A tryptophan sits in a loop of our target, a response regulator from Gloeobacterales, with a proline just before it and another close behind. Facing it is a helical minibinder of 63 residues.

Target: MRSEKILLFENHTFYSNRIRTGLFSQGYQVLCHGDLDRLDEIIQSEIPYLVIIGIQLEGTDPYLPTRYCQACYPWMPVVYLADRSSPVEPLERVQILQQGCTDVLLKRVDRLEILLQRVHDLLRPGTLVDRRALLRAYAEEMPAAL

Starting binder: MKEVAKKGLRKFARSAFKKAKRSGRKSSDEVADLLMERVSRYNPFSKEELRKIIEDVKREFEQ

Predicted complex (target, then binder):
Amino acid sequence: MRSEKILLFENHTFYSNRIRTGLFSQGYQVLCHGDLDRLDEIIQSEIPYLVIIGIQLEGTDPYLPTRYCQACYPWMPVVYLADRSSPVEPLERVQILQQGCTDVLLKRVDRLEILLQRVHDLLRPGTLVDRRALLRAYAEEMPAAL
Amino acid sequence: MKEVAKKGLRKFARSAFKKAKRSGRKSSDEVADLLMERVSRYNPFSKEELRKIIEDVKREFEQ
């Protein structure tokens, strides 16, 4: 087995190829899947160091997969790729992170280096990802609600 | 911590030990240490609980 294995769930071939190539150049083994139908089975068999979810479920809760991963594999970082051009607002970022994501990034080819850096940071030995501290920091950027 | 997460950890560990046994490249002690390092980075259980679960699974693969 090569070094750290990453699962990429992305159904747009252009994006998945760009992301896979970038992560491979940094020494990661990347496995790509075009749907979320067998998410749990694939995670259990591959035992990845990190999962990237770029697929949005239509007509239902888009965060059901990330909440599932947090419930079953709370130690495993999950990066959610938001398919939009506008930045994720601080309040919205907090709300997304509360849905079981370790991080949320824009799905943009011209921002691939940001994704590569964040994956590297999340997988660096000895790095503690304190989701409660992260969520608290984002909440402090919002107006007080009383 | 939820029983679902403990079940997930056991399945994760069984897959890791099974792969190591097939390859012969890592001892079960090395696999257990690598698993502890991976699962401790987000600390939803005490490290003692995590170690106990991993060691229980390791014993399934030791002779």

Every structure and outcome here reflects how a prediction model sees the interface, and none comes from the lab.

That tryptophan is target W75. Each variant is built on the reference, the best design so far, and its changes are kept only if it does better.

What does L9K+E37Q do? Binder L9, in helix 1, rests against target W75, while E37, in helix 2, grazes target P125.

Result: By the model, this variant is far less likely to bind, and it has no reliable placement. Putting a charge against the tryptophan may be costly, though E37Q could contribute.

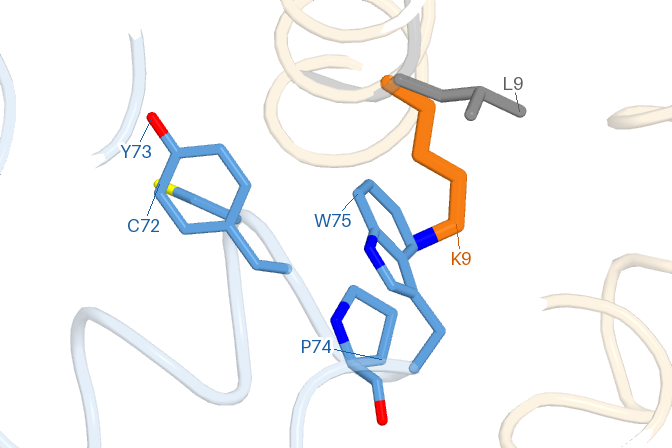
L9K overlaid on the reference pose near target P74 and W75, with the old side chain gray, the new one orange and target residues blue. Here and below, any dashes link polar atoms that lie close in one sampled model; a bond that most other predictions lack is treated as absent in the text.

How does A5W+G8Y fare? In binder helix 1, A5 touches target P74, and G8 just reaches target C72, Y73 and W75.

Result: Binding becomes far less likely in the model, which cannot place the binder with confidence. There is probably too little room for one or both rings.

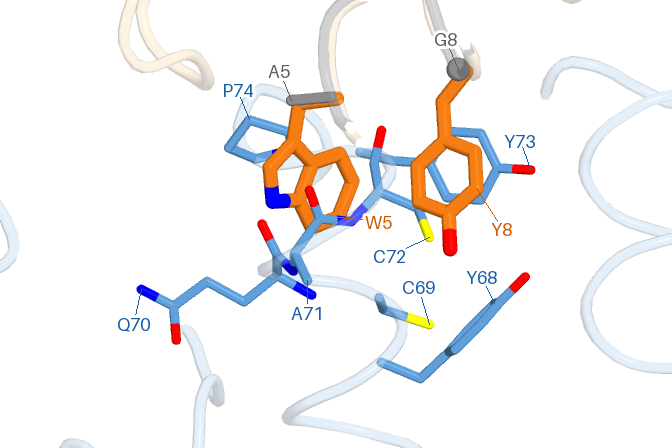
A5W+G8Y overlaid on the reference pose, beside target residues Y68 through P74.

What about R38L+Y42Q? Binder R38, in helix 2, hydrogen bonds to the backbone of target I47 and P48 and leans on Y49. The binder's loop residue Y42 touches target P74 and R131.

Result: The model finds the variant far less likely to bind. No convincing pose emerges. Leucine cannot make arginine's side-chain hydrogen bonds, which may be part of the cause.

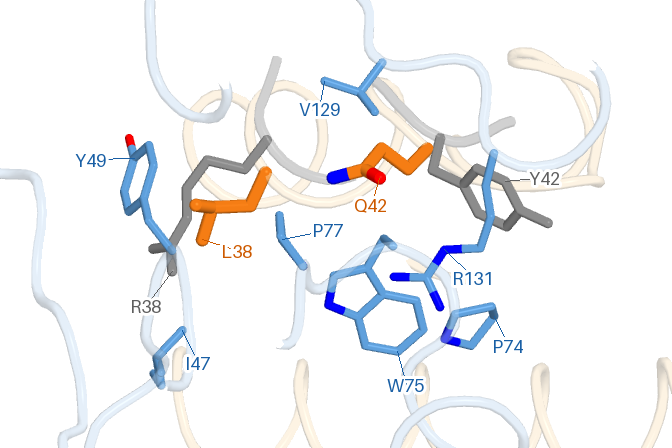
R38L+Y42Q with target I47, Y49, P74 and R131.

What happens with R41Y+P44Y? Binder R41, in helix 2, hydrogen bonds to the backbone of target L122, and binder P44, in the loop, meets target P74.

Result: This pair is much less likely to bind, by the model, and its position is uncertain. The lost hydrogen bond or a reshaped loop could be responsible.

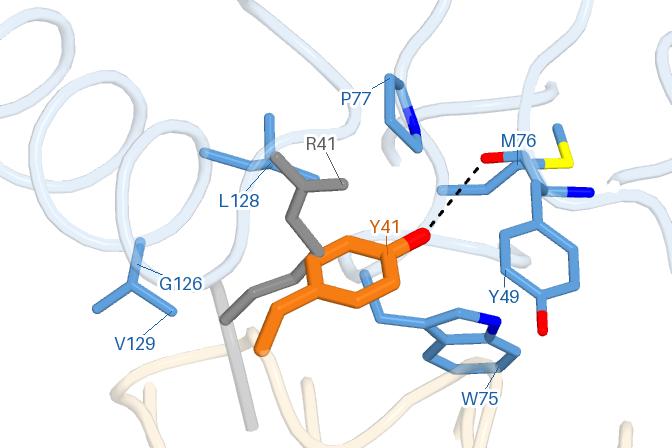
R41Y among target Y49, W75, P77 and L128.

And Y42R on its own? The binder's tyrosine lies against target P74 and R131.

Result: The variant is more likely to bind, by the model, and becomes the reference. R42 settles against target W75 and P77. Arginine's long chain and flat tip can lie along rings, which may suit this patch.

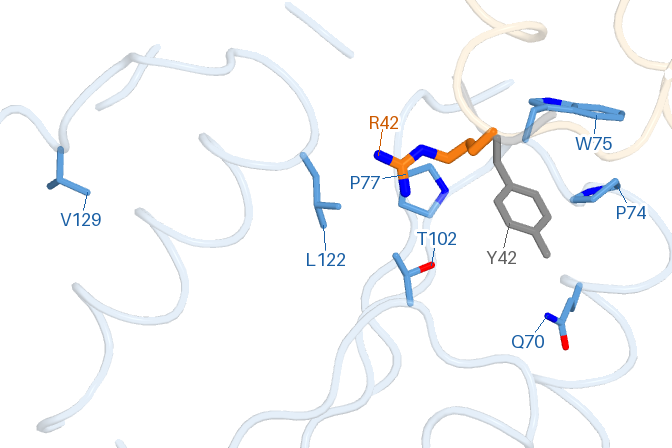
Y42R beside target P74, W75 and P77.

Where does L9V+R42Q lead? Both binder residues touch target W75, and R42 also reaches target P77.

Result: The model rates binding less likely. V9 still touches the tryptophan, Q42 makes a backbone-to-backbone hydrogen bond with it, and binder K11 gains a salt bridge to target D40. Despite these additions, the shorter side chains may cover the patch less well.

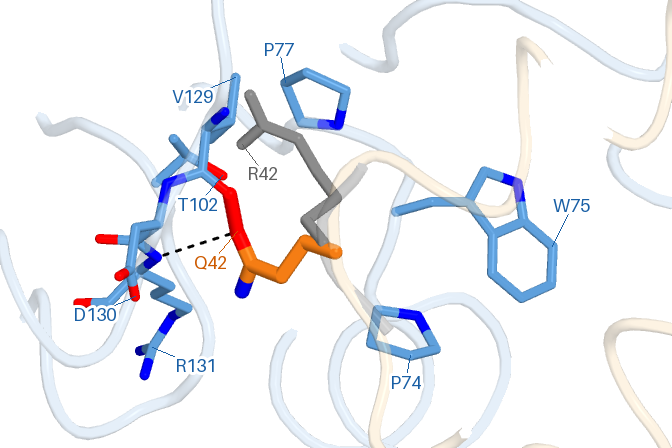
R42Q near target P74, W75 and P77.

What comes of V4P+K52A? Binder V4, early in helix 1, touches target A71 and C72. Binder K52, in helix 3, has no lasting target contact.

Result: Binding is more likely, by the model, so both changes join the reference. P4 touches only target A71, and A52 makes no steady contact. The contacts do not explain the gain, though proline is often tolerated near the start of a helix.

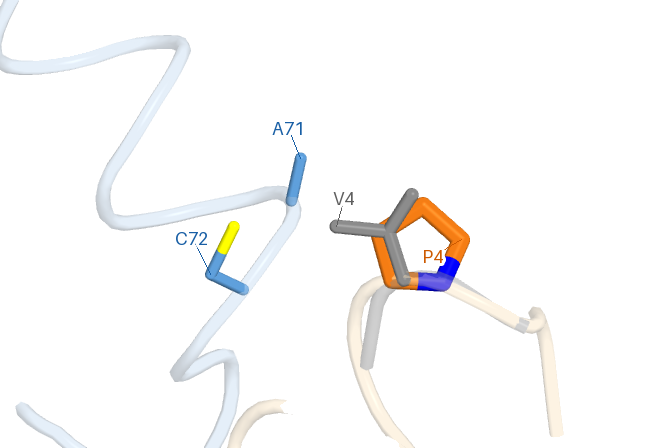
V4P next to target A71 and C72.

How about R38M+R41A? Binder R38 hydrogen bonds to the target backbone at I47 and P48 and touches Y49, while binder R41 now bonds to the backbone of target L123.

Result: The variant comes out less likely to bind in the model. M38 rests on target I47 and Y49, A41 meets target L128, and binder S15 picks up target I47. This packing apparently fails to replace the arginines' hydrogen bonds.

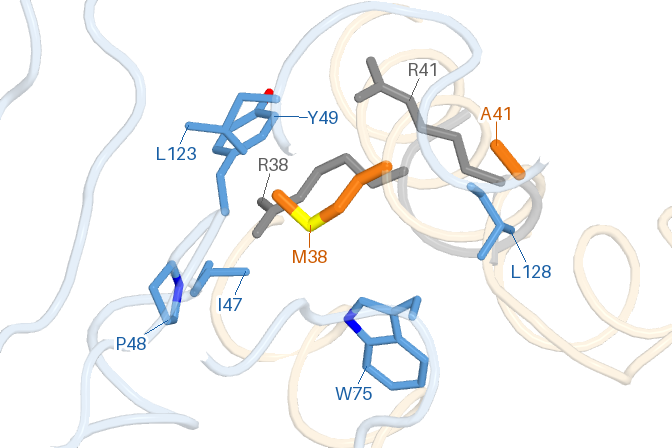
R38M+R41A with target I47, P48, Y49, L123 and L128.

What does S15G+V39I bring? Binder S15, in helix 1, hydrogen bonds to the backbone of target Q44. Binder V39, in helix 2, touches target W75.

Result: The model judges this variant more likely to bind, and it becomes the reference. G15 only brushes target Q44 and I47, while I39 stays on W75. Binder A16 and P44 gain packing on target I47 and P74, respectively. Binder R38 trades its hydrogen bond to target P48 for one to Y49, and binder K19 loses its bond to target S45. Perhaps glycine lets the helix settle closer, or isoleucine fills space better.

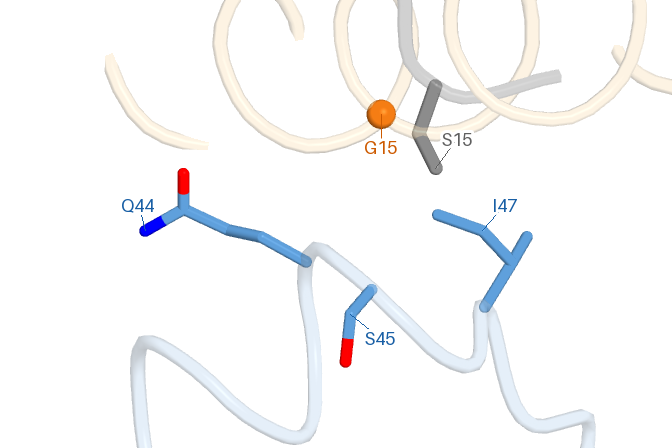
S15G facing target Q44, S45 and I47.

What follows from G15Y+K19Y? In binder helix 1, G15 skims target Q44 and I47, and K19 sits near another positive charge, target K5.

Result: The variant is far less likely to bind, by the model, and finds no dependable pose. A tyrosine at position 15 may crowd the target, although its effect is not isolated.

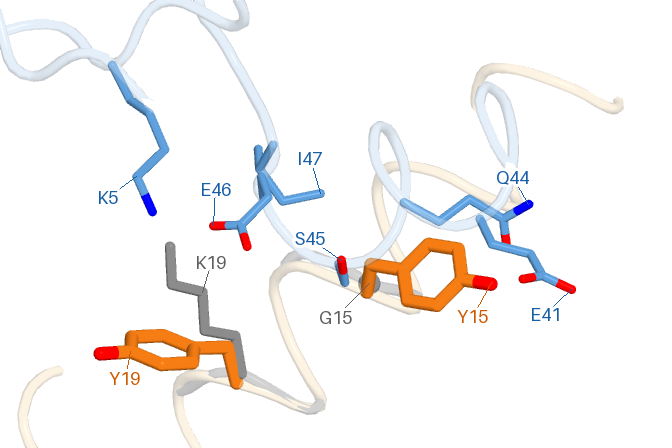
G15Y+K19Y overlaid on the reference pose, near target K5, Q44 and I47.

How does L9E+P44D compare? Binder L9 touches target W75, and binder P44 now touches both P74 and W75 on the target.

Result: Modelled binding is far less likely, with no trustworthy arrangement of the chains. Carboxylates prefer water and are probably poor partners for these rings.

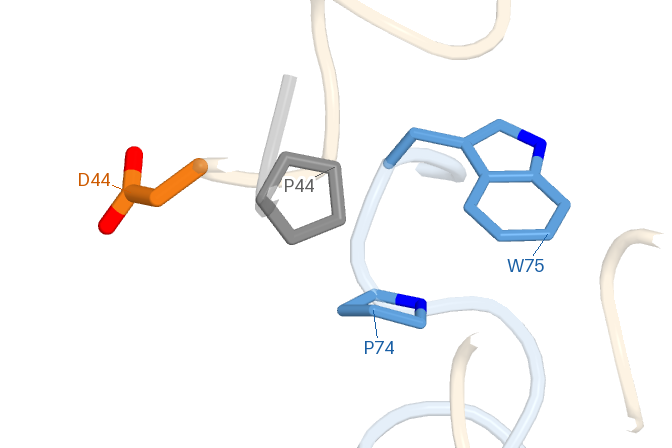
P44D overlaid on the reference pose, beside target P74 and W75.

What about K19L+P44D? Binder K19 lies near target K5, while the binder's proline rests on target P74 and W75.

Result: Again the model sees binding as far less likely and offers no firm pose. Suspicion falls on P44D, shared with the previous variant, but neither variant tests it alone.

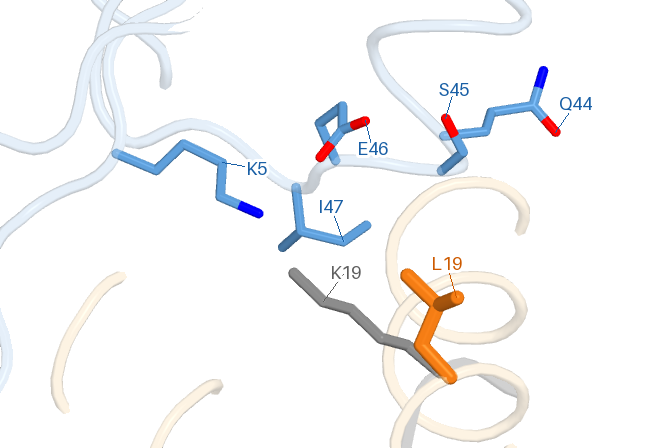
K19L overlaid on the reference pose, near target K5, S45 and E46.

What does K47L do? Binder K47, in helix 3, has no persistent contact with the target.

Result: The variant is about as likely to bind as the reference, by the model, and is not kept. L47 also lacks a steady contact, which probably explains the indifference.

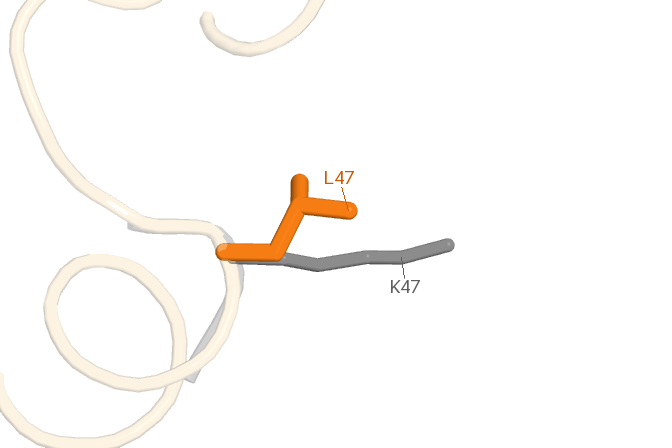
K47L, with no target residue close enough to draw.

And K11I? Binder K11, in helix 1, has three target partners: a salt bridge to D40, a hydrogen bond to Y68 and packing against Q44.

Result: This single change makes binding far less likely in the model. I11 keeps only the Q44 contact. Binder A16 loses target I47, binder P44 loses target W75, and binder R38 shifts a hydrogen bond from target Y49 back to P48. Lysine's charged tip appears to help position the whole binder.

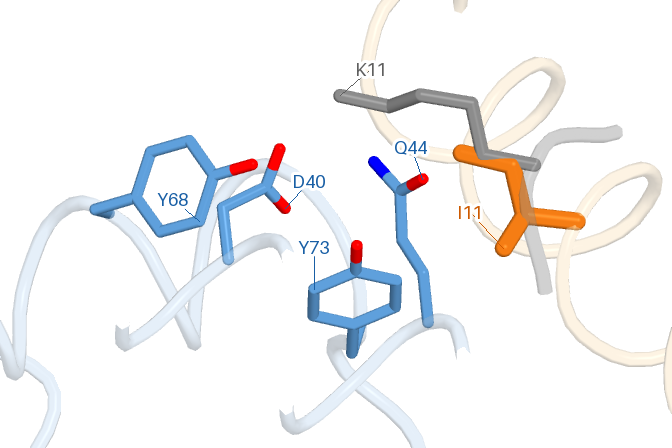
K11I with target D40, Q44, Y68 and Y73.

What happens with R42L+P44W? In the binder's loop, R42 lies on target W75 and P77, and P44 on target P74 and W75.

Result: By the model, the pair is much less likely to bind, and no clear pose appears. Both replacements are hydrophobic, which suggests that this patch also demands the proper shape.

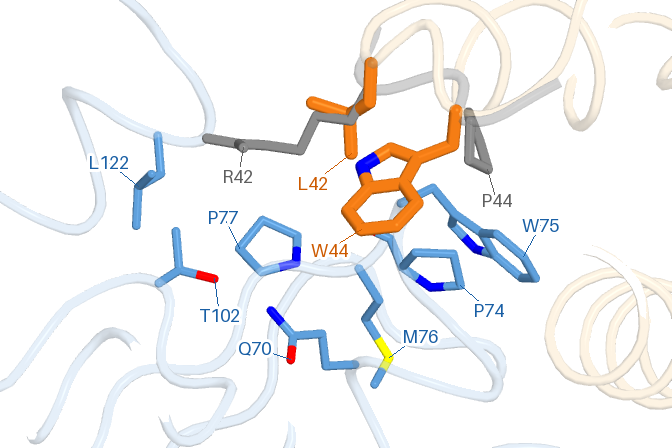
R42L+P44W overlaid on the reference pose, around target P74, W75 and P77.

How does R38L+R42Q turn out? Binder R38 hydrogen bonds to the backbone of target I47 and to Y49, which it also leans on. Binder R42 covers target W75 and P77.

Result: The model considers binding far less likely. L38 keeps only packing on target Y49, Q42 keeps only target W75, and binder R41 gains contact with Y49. The missing hydrogen bonds and the lost P77 contact may both matter.

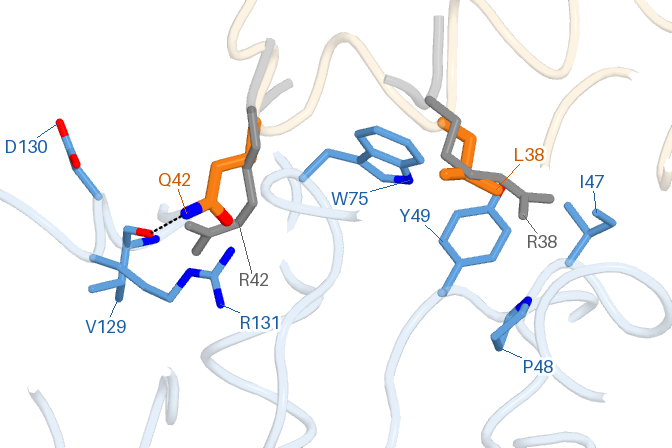
R38L+R42Q with target I47, P48, Y49 and W75.

What comes of K2T? Binder K2, at the start of helix 1, makes no regular target contact.

Result: Binding is about equally likely, by the model, so the reference stands. T2 merely grazes target A71, probably too lightly to matter.

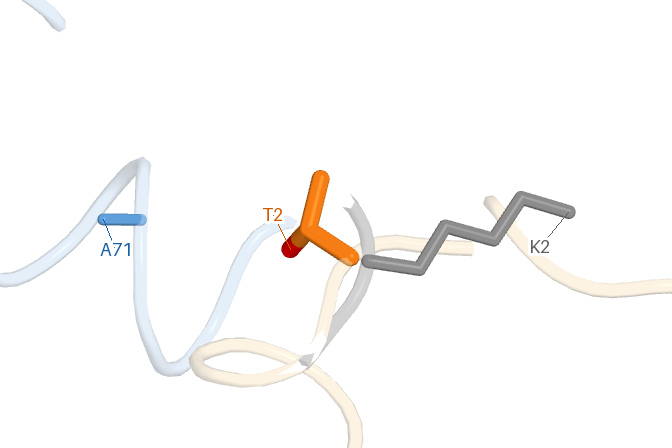
K2T near target A71.

The best design carries V4P+S15G+V39I+Y42R+K52A. By the model, it is far more likely to bind than the starting binder, and its interface is predicted with confidence.

Final binder: MKEPAKKGLRKFARGAFKKAKRSGRKSSDEVADLLMERISRRNPFSKEELRAIIEDVKREFEQ

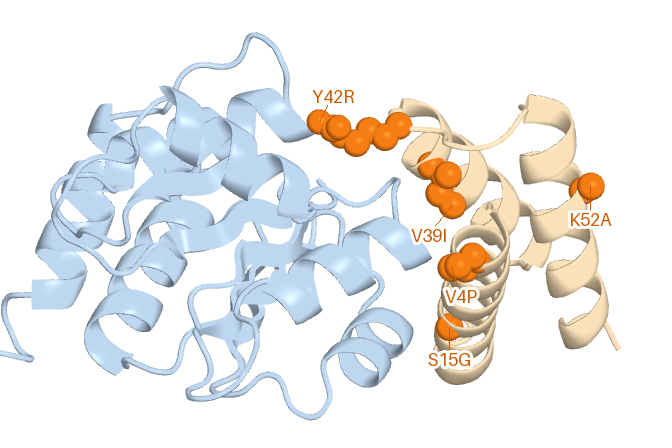
The final complex, with the target pale blue, the binder pale orange and side chains that differ from the start as orange spheres.

The predictions favor a binder that surrounds target W75. Binder L9, F12, I39, P44 and F45 supply nonpolar surface, with F12 also reaching target I43, I47 and Y73. Arginine at binder position 42 spans target W75 and P77, and it is the only improvement traced to a single change.

Around that core, they favor long, positively charged side chains with specific partners. The clearest case is binder K11, which reaches target D40 and Y68. Paired changes also support binder R38, bonding to target Y49 and the I47 backbone, and R41, bonding to the target backbone at L123.

The predictions disfavor swapping those polar anchors for hydrophobic residues. On the evidence of paired changes, they also disfavor large rings at binder positions 5, 8 and 15, charge at 9, and aspartate or aromatics in place of the proline at 44. Keep side chains small where helix 1 runs close to the target, snug around the tryptophan, and able to hydrogen bond at the rim.